The starting design was a 65-residue minibinder directed at the Bkd operon transcriptional regulator of Gammaproteobacteria.

Target sequence: MQEKLSSIDRKILRLLQHNADLSAAEIAERVELSQSPCWRRINRMQEEGLIERKVALLNHKLLGFSITVFVDIKLSAHGRSNLDEFEKAIVGYPEVLECHTMAGSSDYLLKVIAKDIDSYERFLRDHLLQRPHVQEAHSNIAMSEVKRTTELPLD

Starting binder sequence: MSREEQYAELKALLRALQAIIKAFLRWRKRNGSRSRLYVSLHVRKDEDGSELDIEASARVIFHEQ

Backbone model:
């Protein structure tokens, strides 16, 4: 059975992913519903997990997180326990904003945030390179952030 | 070379890359250039994990106007 999103549900999600501070009344007005059916749709989508959580997006540069690094990781061993050990460790590192398994020459791609280069060095030394199966870490330091969005292209 | 000495070298190379980034950004701001800088650091453990092979690189591509 396929879970279906109505056209109205998609409009509500587009509004919320752009500005989660919109009230249900404001959303209802924009999608041409009364408040009660709008409330019910939003609550249902939250209960179903379509709306995962609401968070503030912070300005990382103004908060002093000046370095973003994309790290390609290669492990020396690919047994299930080796992968699980690495992934468990990565989940615990607040410096790691994203970790993706990769198809190709790398095993993982990380997005790491740090306040400065010294902090990034400590992260490499104290955490990433301490993983017993990390064979290679290729750090690509991001020069500029041309686009950053969490918005899905809902149609 | 001890692991601590290897990490000191890692730190020195990262600081060198940071200096290159800062110099490039200052130069680009003054000149309005469309130049791009690529910076990477590759750390590879040898077969028994006793040595770190560290490669730092910076590459600038200059474009006219």
């Amino acid at each position: 059975m396929q879970e279906k999103l109505s056209s109205i549900d998609r409009k509500i999600l587009r509004l919320l992913q752009h500005n989660a501070d919109l009230s249900a009344a404001e959303i209802a007005e924009r999608v041409e519903l009364s408040q009660s059916p709008c409330w019910r749709r939003i609550n249902r989508m939250q209960e179903e997990g379509l709306i995962e959580r609401k968070v503030a997006l912070l300005n990382h540069k103004l908060l002093g997180f000046s370095i973003t690094v994309f790290v390609d990781i290669k492990l020396s061993a690919h047994g299930r326990s080796n992968l699980d050990e690495f992934e468990k460790a990565i989940v615990g590192y607040p410096e790691v904003l994203e970790c993706h398994t990769m198809a190709g020459s790398s095993d993982y791609l990380l997005k790491v945030i740090a306040k400065d280069i010294d902090s990034y060095e400590r992260f490499l030394r104290d955490h990433l390179l301490q993983r017993p199966h990390v064979q290679e870490a290729h750090s690509n330091i991001a020069m500029s952030e041309v686009k950053r969005t969490t918005e899905l292209p809902l149609d | 070379m001890s692991r601590e000495e290897q990490y000191a070298e890692l730190k020195a190379l990262l600081r060198a890359l940071q200096a290159i980034i800062k110099a490039f950004l200052r130069w680009r701001k003054r000149n309005g250039s469309r130049s791009r800088l690529y910076v990477s650091l590759h750390v590879r453990k040898d077969e028994d994990g006793s040595e770190l092979d560290i490669e730092a690189s910076a590459r600038v591509i200059f474009h006219e106007q």

All structures and outcomes described here were computed, not measured. The binder's first helix lay along the target surface formed by I117, D118, Y120, E121, L124 and R125, reaching I141 and M143. Its first strand paired with the target strand from Q135 to I141. Residues numbered up to 65 below belong to the binder, and higher numbers to the target.

## Round 1

L10R+S40N+H42N+R44T altered a helix leucine resting on target E121 and L124, and three strand residues facing E136 and H138. Against the baseline, predicted binding strongly favored the unaltered design. No reliable binding arrangement emerged, so the loss could not be traced to one replacement.

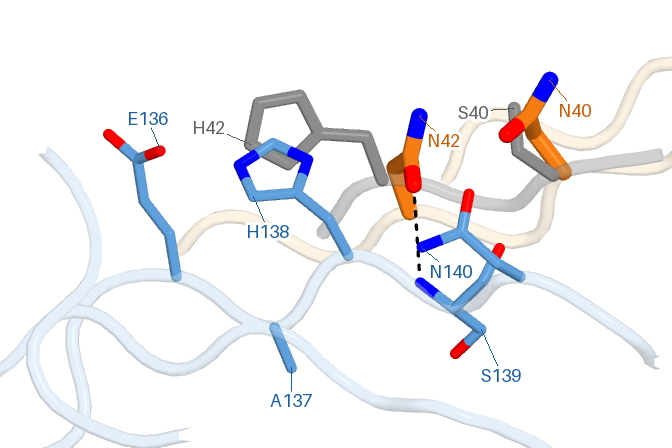
Binder H42N and S40N near target E136, H138 and S139, with old side chains gray, new ones orange and target residues blue. In every panel, a dashed line is a polar contact in that particular model; the text counts only contacts that most of the models share.

## Round 2

Y7L+Q18D+L41S replaced a tyrosine touching target R125 and hydrogen-bonding to Q130, a glutamine against I117, and a leucine backbone-paired with S139. Predicted recognition of the target was poorer. The Q130 bond disappeared, as did the backbone bond from V39 to I141. Serine, a weaker strand former, may have loosened the pairing.

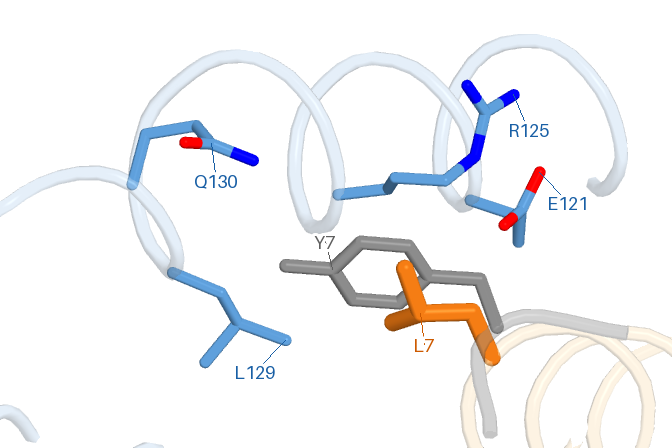
Y7L beside target R125 and Q130.

## Round 3

Y7F+L10A+L41A+R44K changed the residues meeting target R125 and Q130, E121 and L124, S139, and E136, respectively. Predicted affinity fell sharply, and the complex could not be modelled with confidence. Shortening two leucines may have removed nonpolar support from both helix and strand.

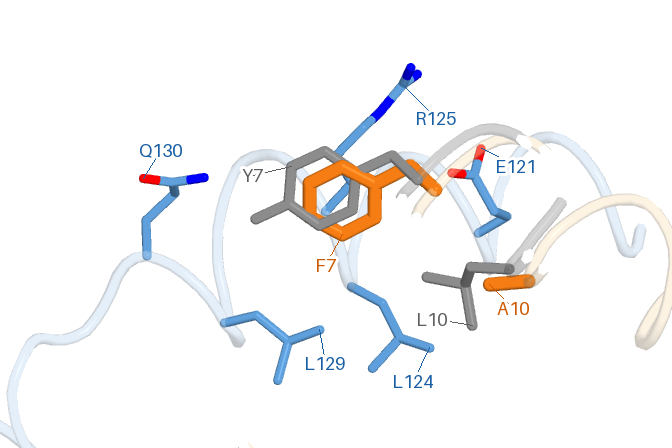
Y7F and L10A near target E121, L124, R125 and Q130.

## Round 4

V39A+L41I+H42T altered strand residues paired with target I141 and S139, and a histidine that touched H138 and hydrogen-bonded to E136. With these installed, the design was predicted to be a superior binder and became the baseline. T42 hydrogen-bonded to H138, I41 kept the S139 pairing, and L17 settled against I141, which A39 only grazed. Isoleucine and threonine are β-branched and favor strands, which plausibly steadied the paired edge.

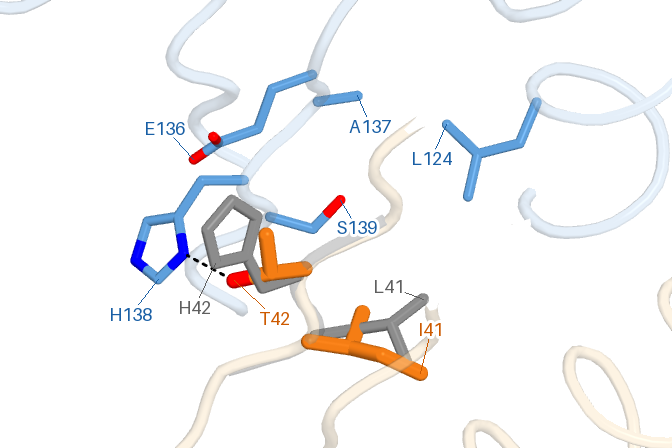
H42T and L41I beside target E136, H138 and S139.

## Round 5

Y7L+Q18D+L25E+K45Q changed helix residues touching target R125 and Q130, I117, and M143, plus a lysine that hydrogen-bonded to the backbone of L129, R131 and V134. This form was predicted to grip the target more tightly, and all four replacements were carried forward.

Q45 kept those backbone bonds with a neutral amide, and R3 gained one to L129. L7, D18 and E25 still touched R125, I117 and M143, although L10 left E121 and L17 left I141. Y7L and Q18D had also appeared in round 2, suggesting that L41S was the liability there, though the backgrounds differed.

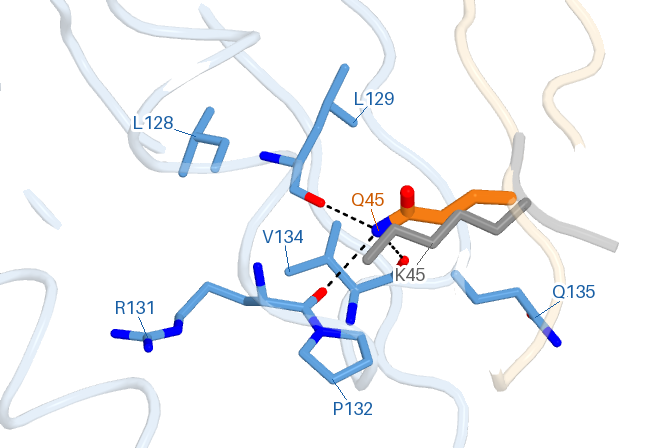
K45Q beside target L129, R131 and V134.

## Round 6

L17K+D18F+R28K+L37N replaced residues contacting target I117 (D18) and M143 (L37), and two that skimmed I141 (L17) and S144 (R28). So edited, the binder was predicted to bind far less strongly, with no dependable placement on the target. Lysine and asparagine may have been too polar beside I141 and M143.

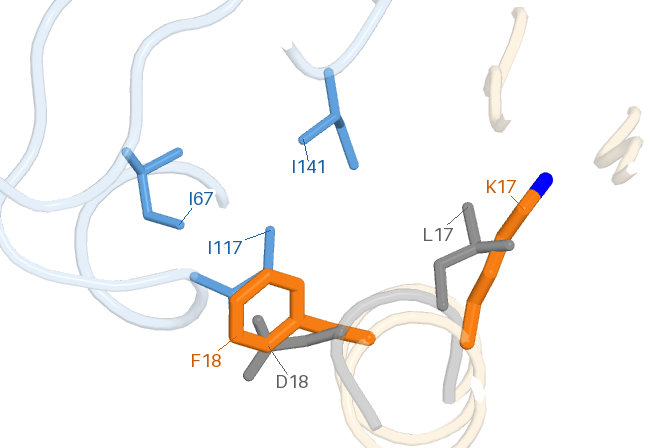
D18F and L17K near target I67, I117 and I141.

## Round 7

K11R+D18Q+A39V changed the lysine against target E121 and restored the starting residues at I117 and I141. Compared with the baseline, the variant was at a predicted disadvantage. All three positions kept their partners, while E25 lost M143. These contacts offered little explanation.

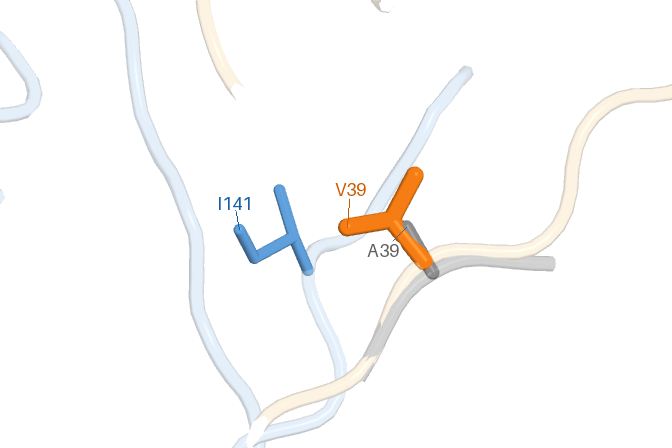
A39V beside target I141.

## Round 8

L37A+V43G+Q45F altered the strand residues against target M143 and L129, and the glutamine bonded to the backbone of L129, R131 and V134. Recognition was predicted to be much poorer. A37 hardly reached M143, G43 lost L129, and R3 lost its hydrogen bond. F45 touched L129 and Q135, but its ring could not donate the glutamine's hydrogen bonds. Both ends of the strand had probably lost anchorage.

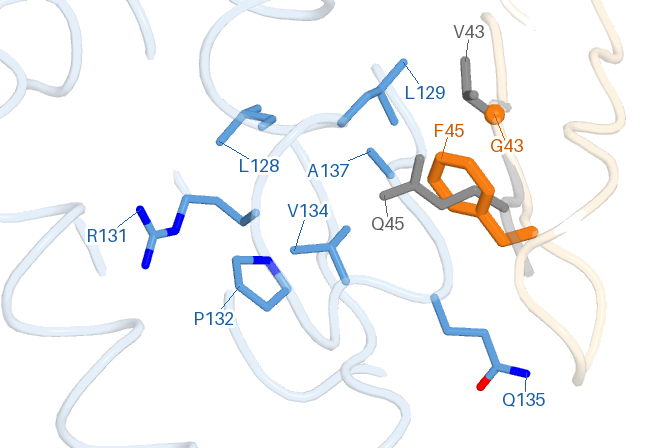
Q45F and V43G near target L129, R131, V134 and A137.

## Round 9

Q6G+E9Q+E55K changed two helix residues and one on the second strand, none in sustained contact with the target. Predicted affinity rose, and this design became the baseline. The new residues also stayed clear of the target, while L10 gained contact with L124. An indirect effect of charge or helix position was possible, but the cause remained unclear.

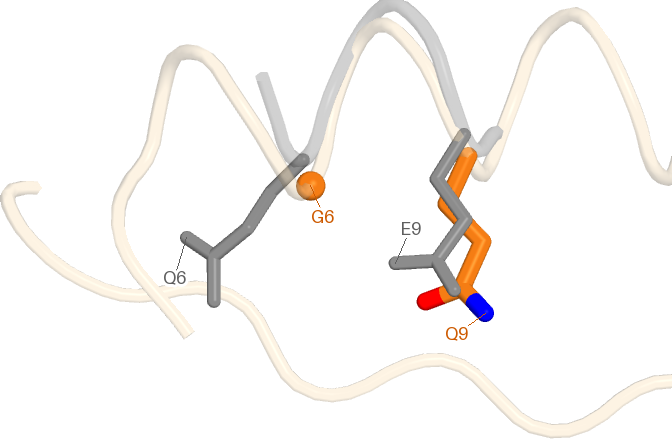
Q6G and E9Q, with no target residue close enough to be drawn.

## Round 10

L7D+Q45W+E47M replaced the leucine on target R125, the backbone-binding glutamine, and a loop residue grazing P132. The result was predicted to be a far inferior binder. D7 touched R125 without forming a salt bridge, and M47 only brushed Q135. W45 kept its main-chain pairing with Q135 but lost the bonds to L129, R131 and V134, again suggesting that an aromatic ring suited this site poorly.

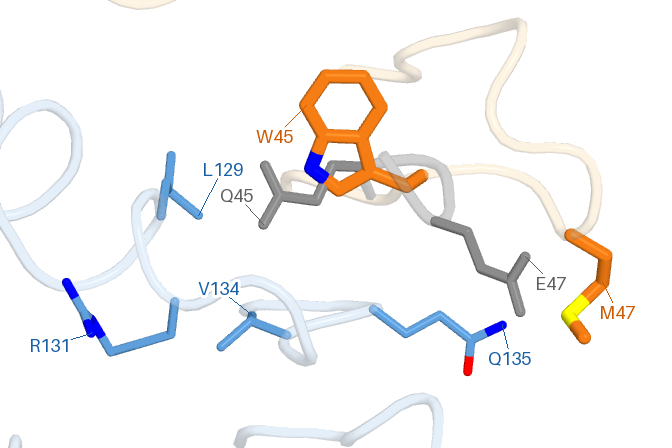
Q45W and E47M near target L129, R131, V134 and Q135.

## Round 11

L7H+K11N+R15N+A39H changed residues touching target R125 and E121, the arginine salt-bridged to D118, and the alanine now backbone-paired with I141. This form's predicted grip was much weaker. Both asparagines hydrogen-bonded to D118, but the salt bridge was gone, and L10 and L14 lost L124 and I117. H39 reached I141 and M143. Lost charge pairing and added bulk at the strand may have displaced the helix.

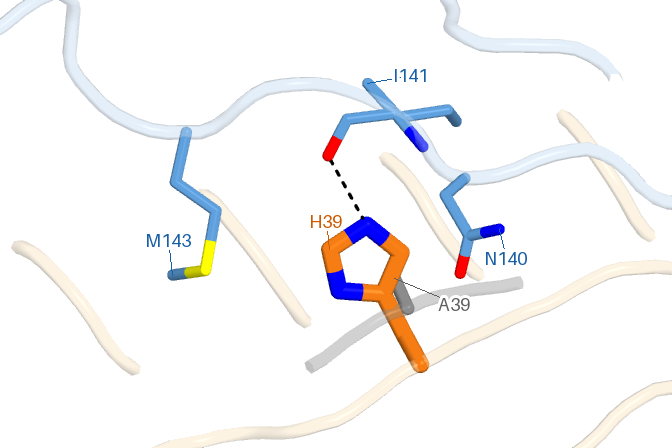
A39H beside target N140, I141 and M143.

## Round 12

L10H+L17M+D18N altered helix residues that rested on target L124, skimmed I141 and touched I117, respectively. The edited binder was expected to bind less strongly. Each position kept its partner and F24 reached M143, but A39 lost its backbone bond to I141. The more polar histidine may have suited L124 less well than leucine.

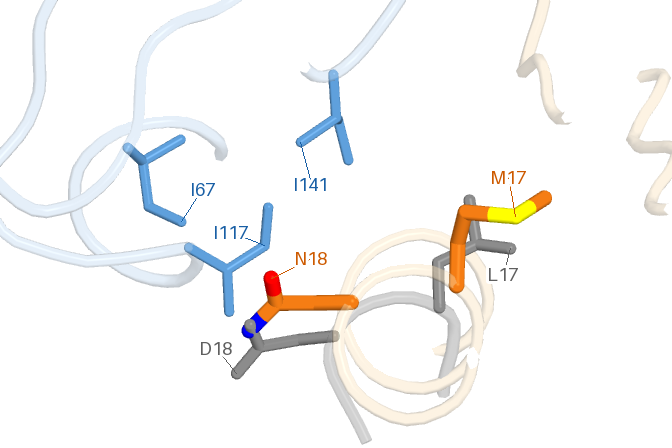
D18N and L17M near target I67, I117 and I141.

## Round 13

L14R+I21K+Q45F replaced a leucine seated on target I117, Y120 and E121, an isoleucine on I141 and M143, and the backbone-binding glutamine. The baseline held a large predicted advantage, and no credible complex was obtained. Charges on the helix's nonpolar face were probably costly to bury, although F45 could also have contributed.

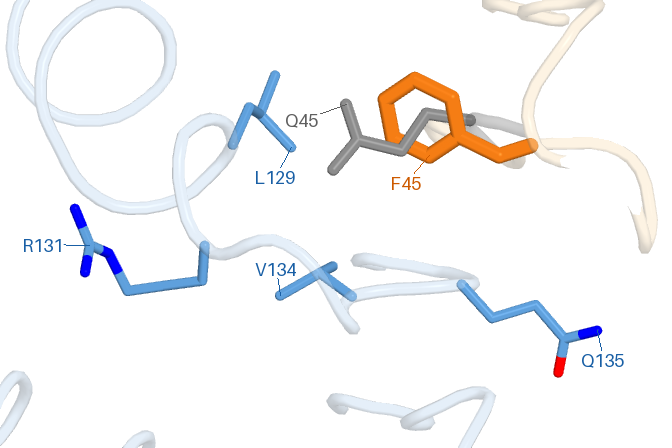
Q45F near target L129, R131 and V134.

## Round 14

K11R+R44F+Q45R+E47K changed the lysine on target E121, an arginine now salt-bridged to E136, the backbone-binding glutamine, and the glutamate near P132. Predicted recognition was far poorer. R11 formed a salt bridge with E121 but approached the positive R125. F44 gave up the E136 salt bridge, and R45 bonded to L129 and R131 but not V134. Repulsion and lost bonds likely outweighed the new ion pair.

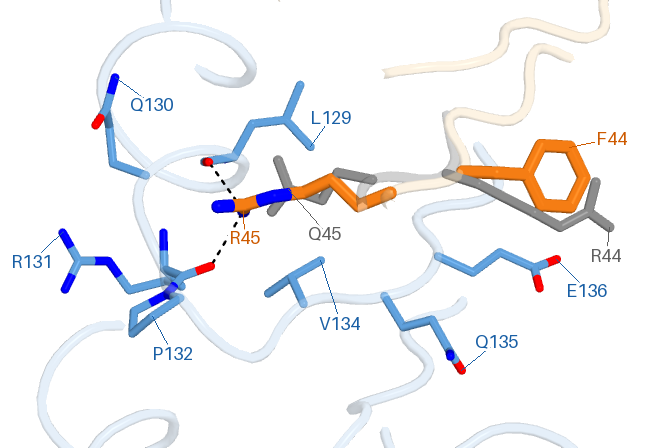
Q45R and R44F near target L129, R131, V134 and E136.

## Round 15

R3A+L14F+R15Y+D18F altered the arginine bonded to the target's L129 backbone, the leucine on I117, Y120 and E121, the D118 salt bridge partner, and the aspartate on I117. Predicted affinity fell. F14 additionally reached L124, F18 reached I67, and Y15 touched I117 and hydrogen-bonded to D118. The broader aromatic contact apparently did not compensate for losing the salt bridge and R3's bond.

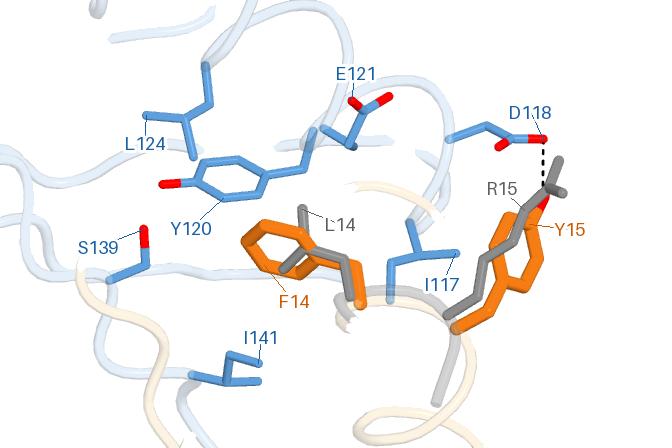
L14F and R15Y near target I117, D118, Y120, E121 and L124.

## Round 16

L7N+K11R+R15K+R44L replaced residues touching target R125 and E121, and the arginines salt-bridged to D118 and E136. With these installed, the design was predicted to be a much inferior binder. N7 stayed on R125 and K15 kept the D118 salt bridge, but L44 could not pair with E136's charge, and R3 lost its bond. R11 again bridged to E121 while approaching R125, suggesting liabilities shared with round 14.

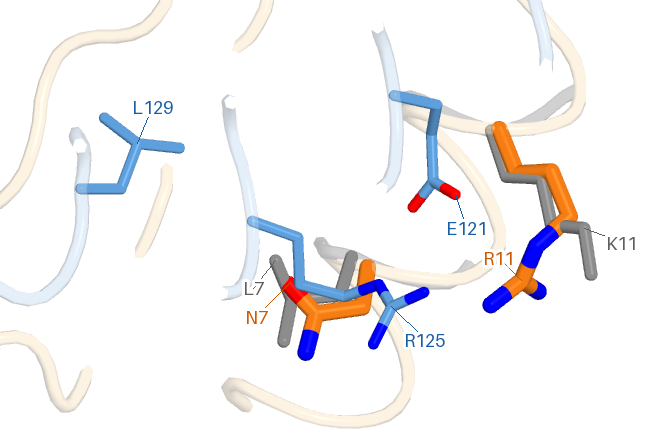
K11R and L7N near target E121, R125 and L129.

## Round 17

L37I+V43A+E47K changed the residues against target M143 and L129, and the glutamate grazing P132. This form was predicted to grip about as tightly, and the baseline was retained. I37 and A43 kept their contacts and L52 also reached L129, although R44 no longer lay closely against E136. Unlike the alanine and glycine of round 8, these side chains apparently preserved enough nonpolar contact.

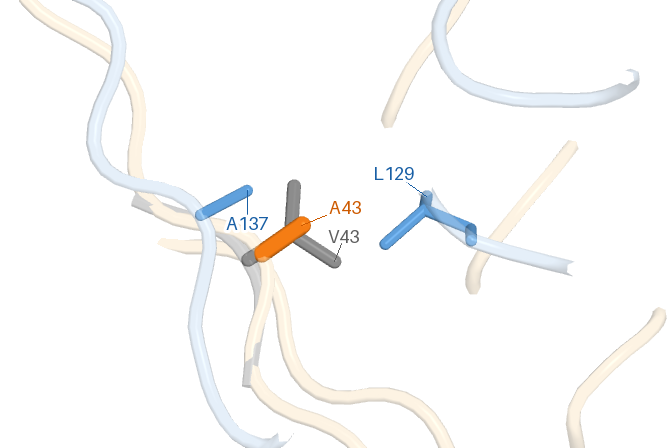
V43A beside target L129 and A137.

## The best design and what the target favored

The round 9 design was the best overall. It carried Q6G+Y7L+E9Q+Q18D+L25E+V39A+L41I+H42T+K45Q+E55K and was predicted to bind far better than the start, with a confidently modelled interface.

Final binder sequence: MSREEGLAQLKALLRALDAIIKAFERWRKRNGSRSRLYASITVRQDEDGSELDIKASARVIFHEQ

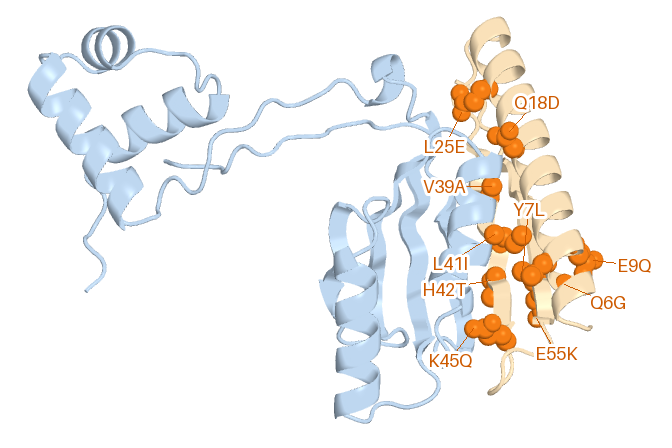
The final complex, with the target pale blue, the binder pale orange and side chains differing from the start as orange spheres.

Replacements were always tested in groups, so preferences at single positions remained inferences. On the binder's helix, the predictions favored nonpolar L7, L10, L14 and I21 against target R125, L124, I117 and Y120, and I141 and M143. They also favored K11 at E121, a positive residue at 15 for D118, and R3 at the L129 backbone. D18 and E25 were accommodated at I117 and M143.

On the strand, they favored backbone pairing from target Q135 to I141, with a small residue at 39, β-branched I41 and T42, and R44 opposite E136. Leucine or isoleucine served at 37, and valine or alanine at 43. Glutamine was preferred at 45, where it bonded to the backbone of L129, R131 and V134.

The predictions disfavored designs with charges at 10, 14 or 21, arginine at 11 near target R125, aromatic residues or arginine at 45, very small side chains at 41, or loss of the salt bridges to D118 and E136.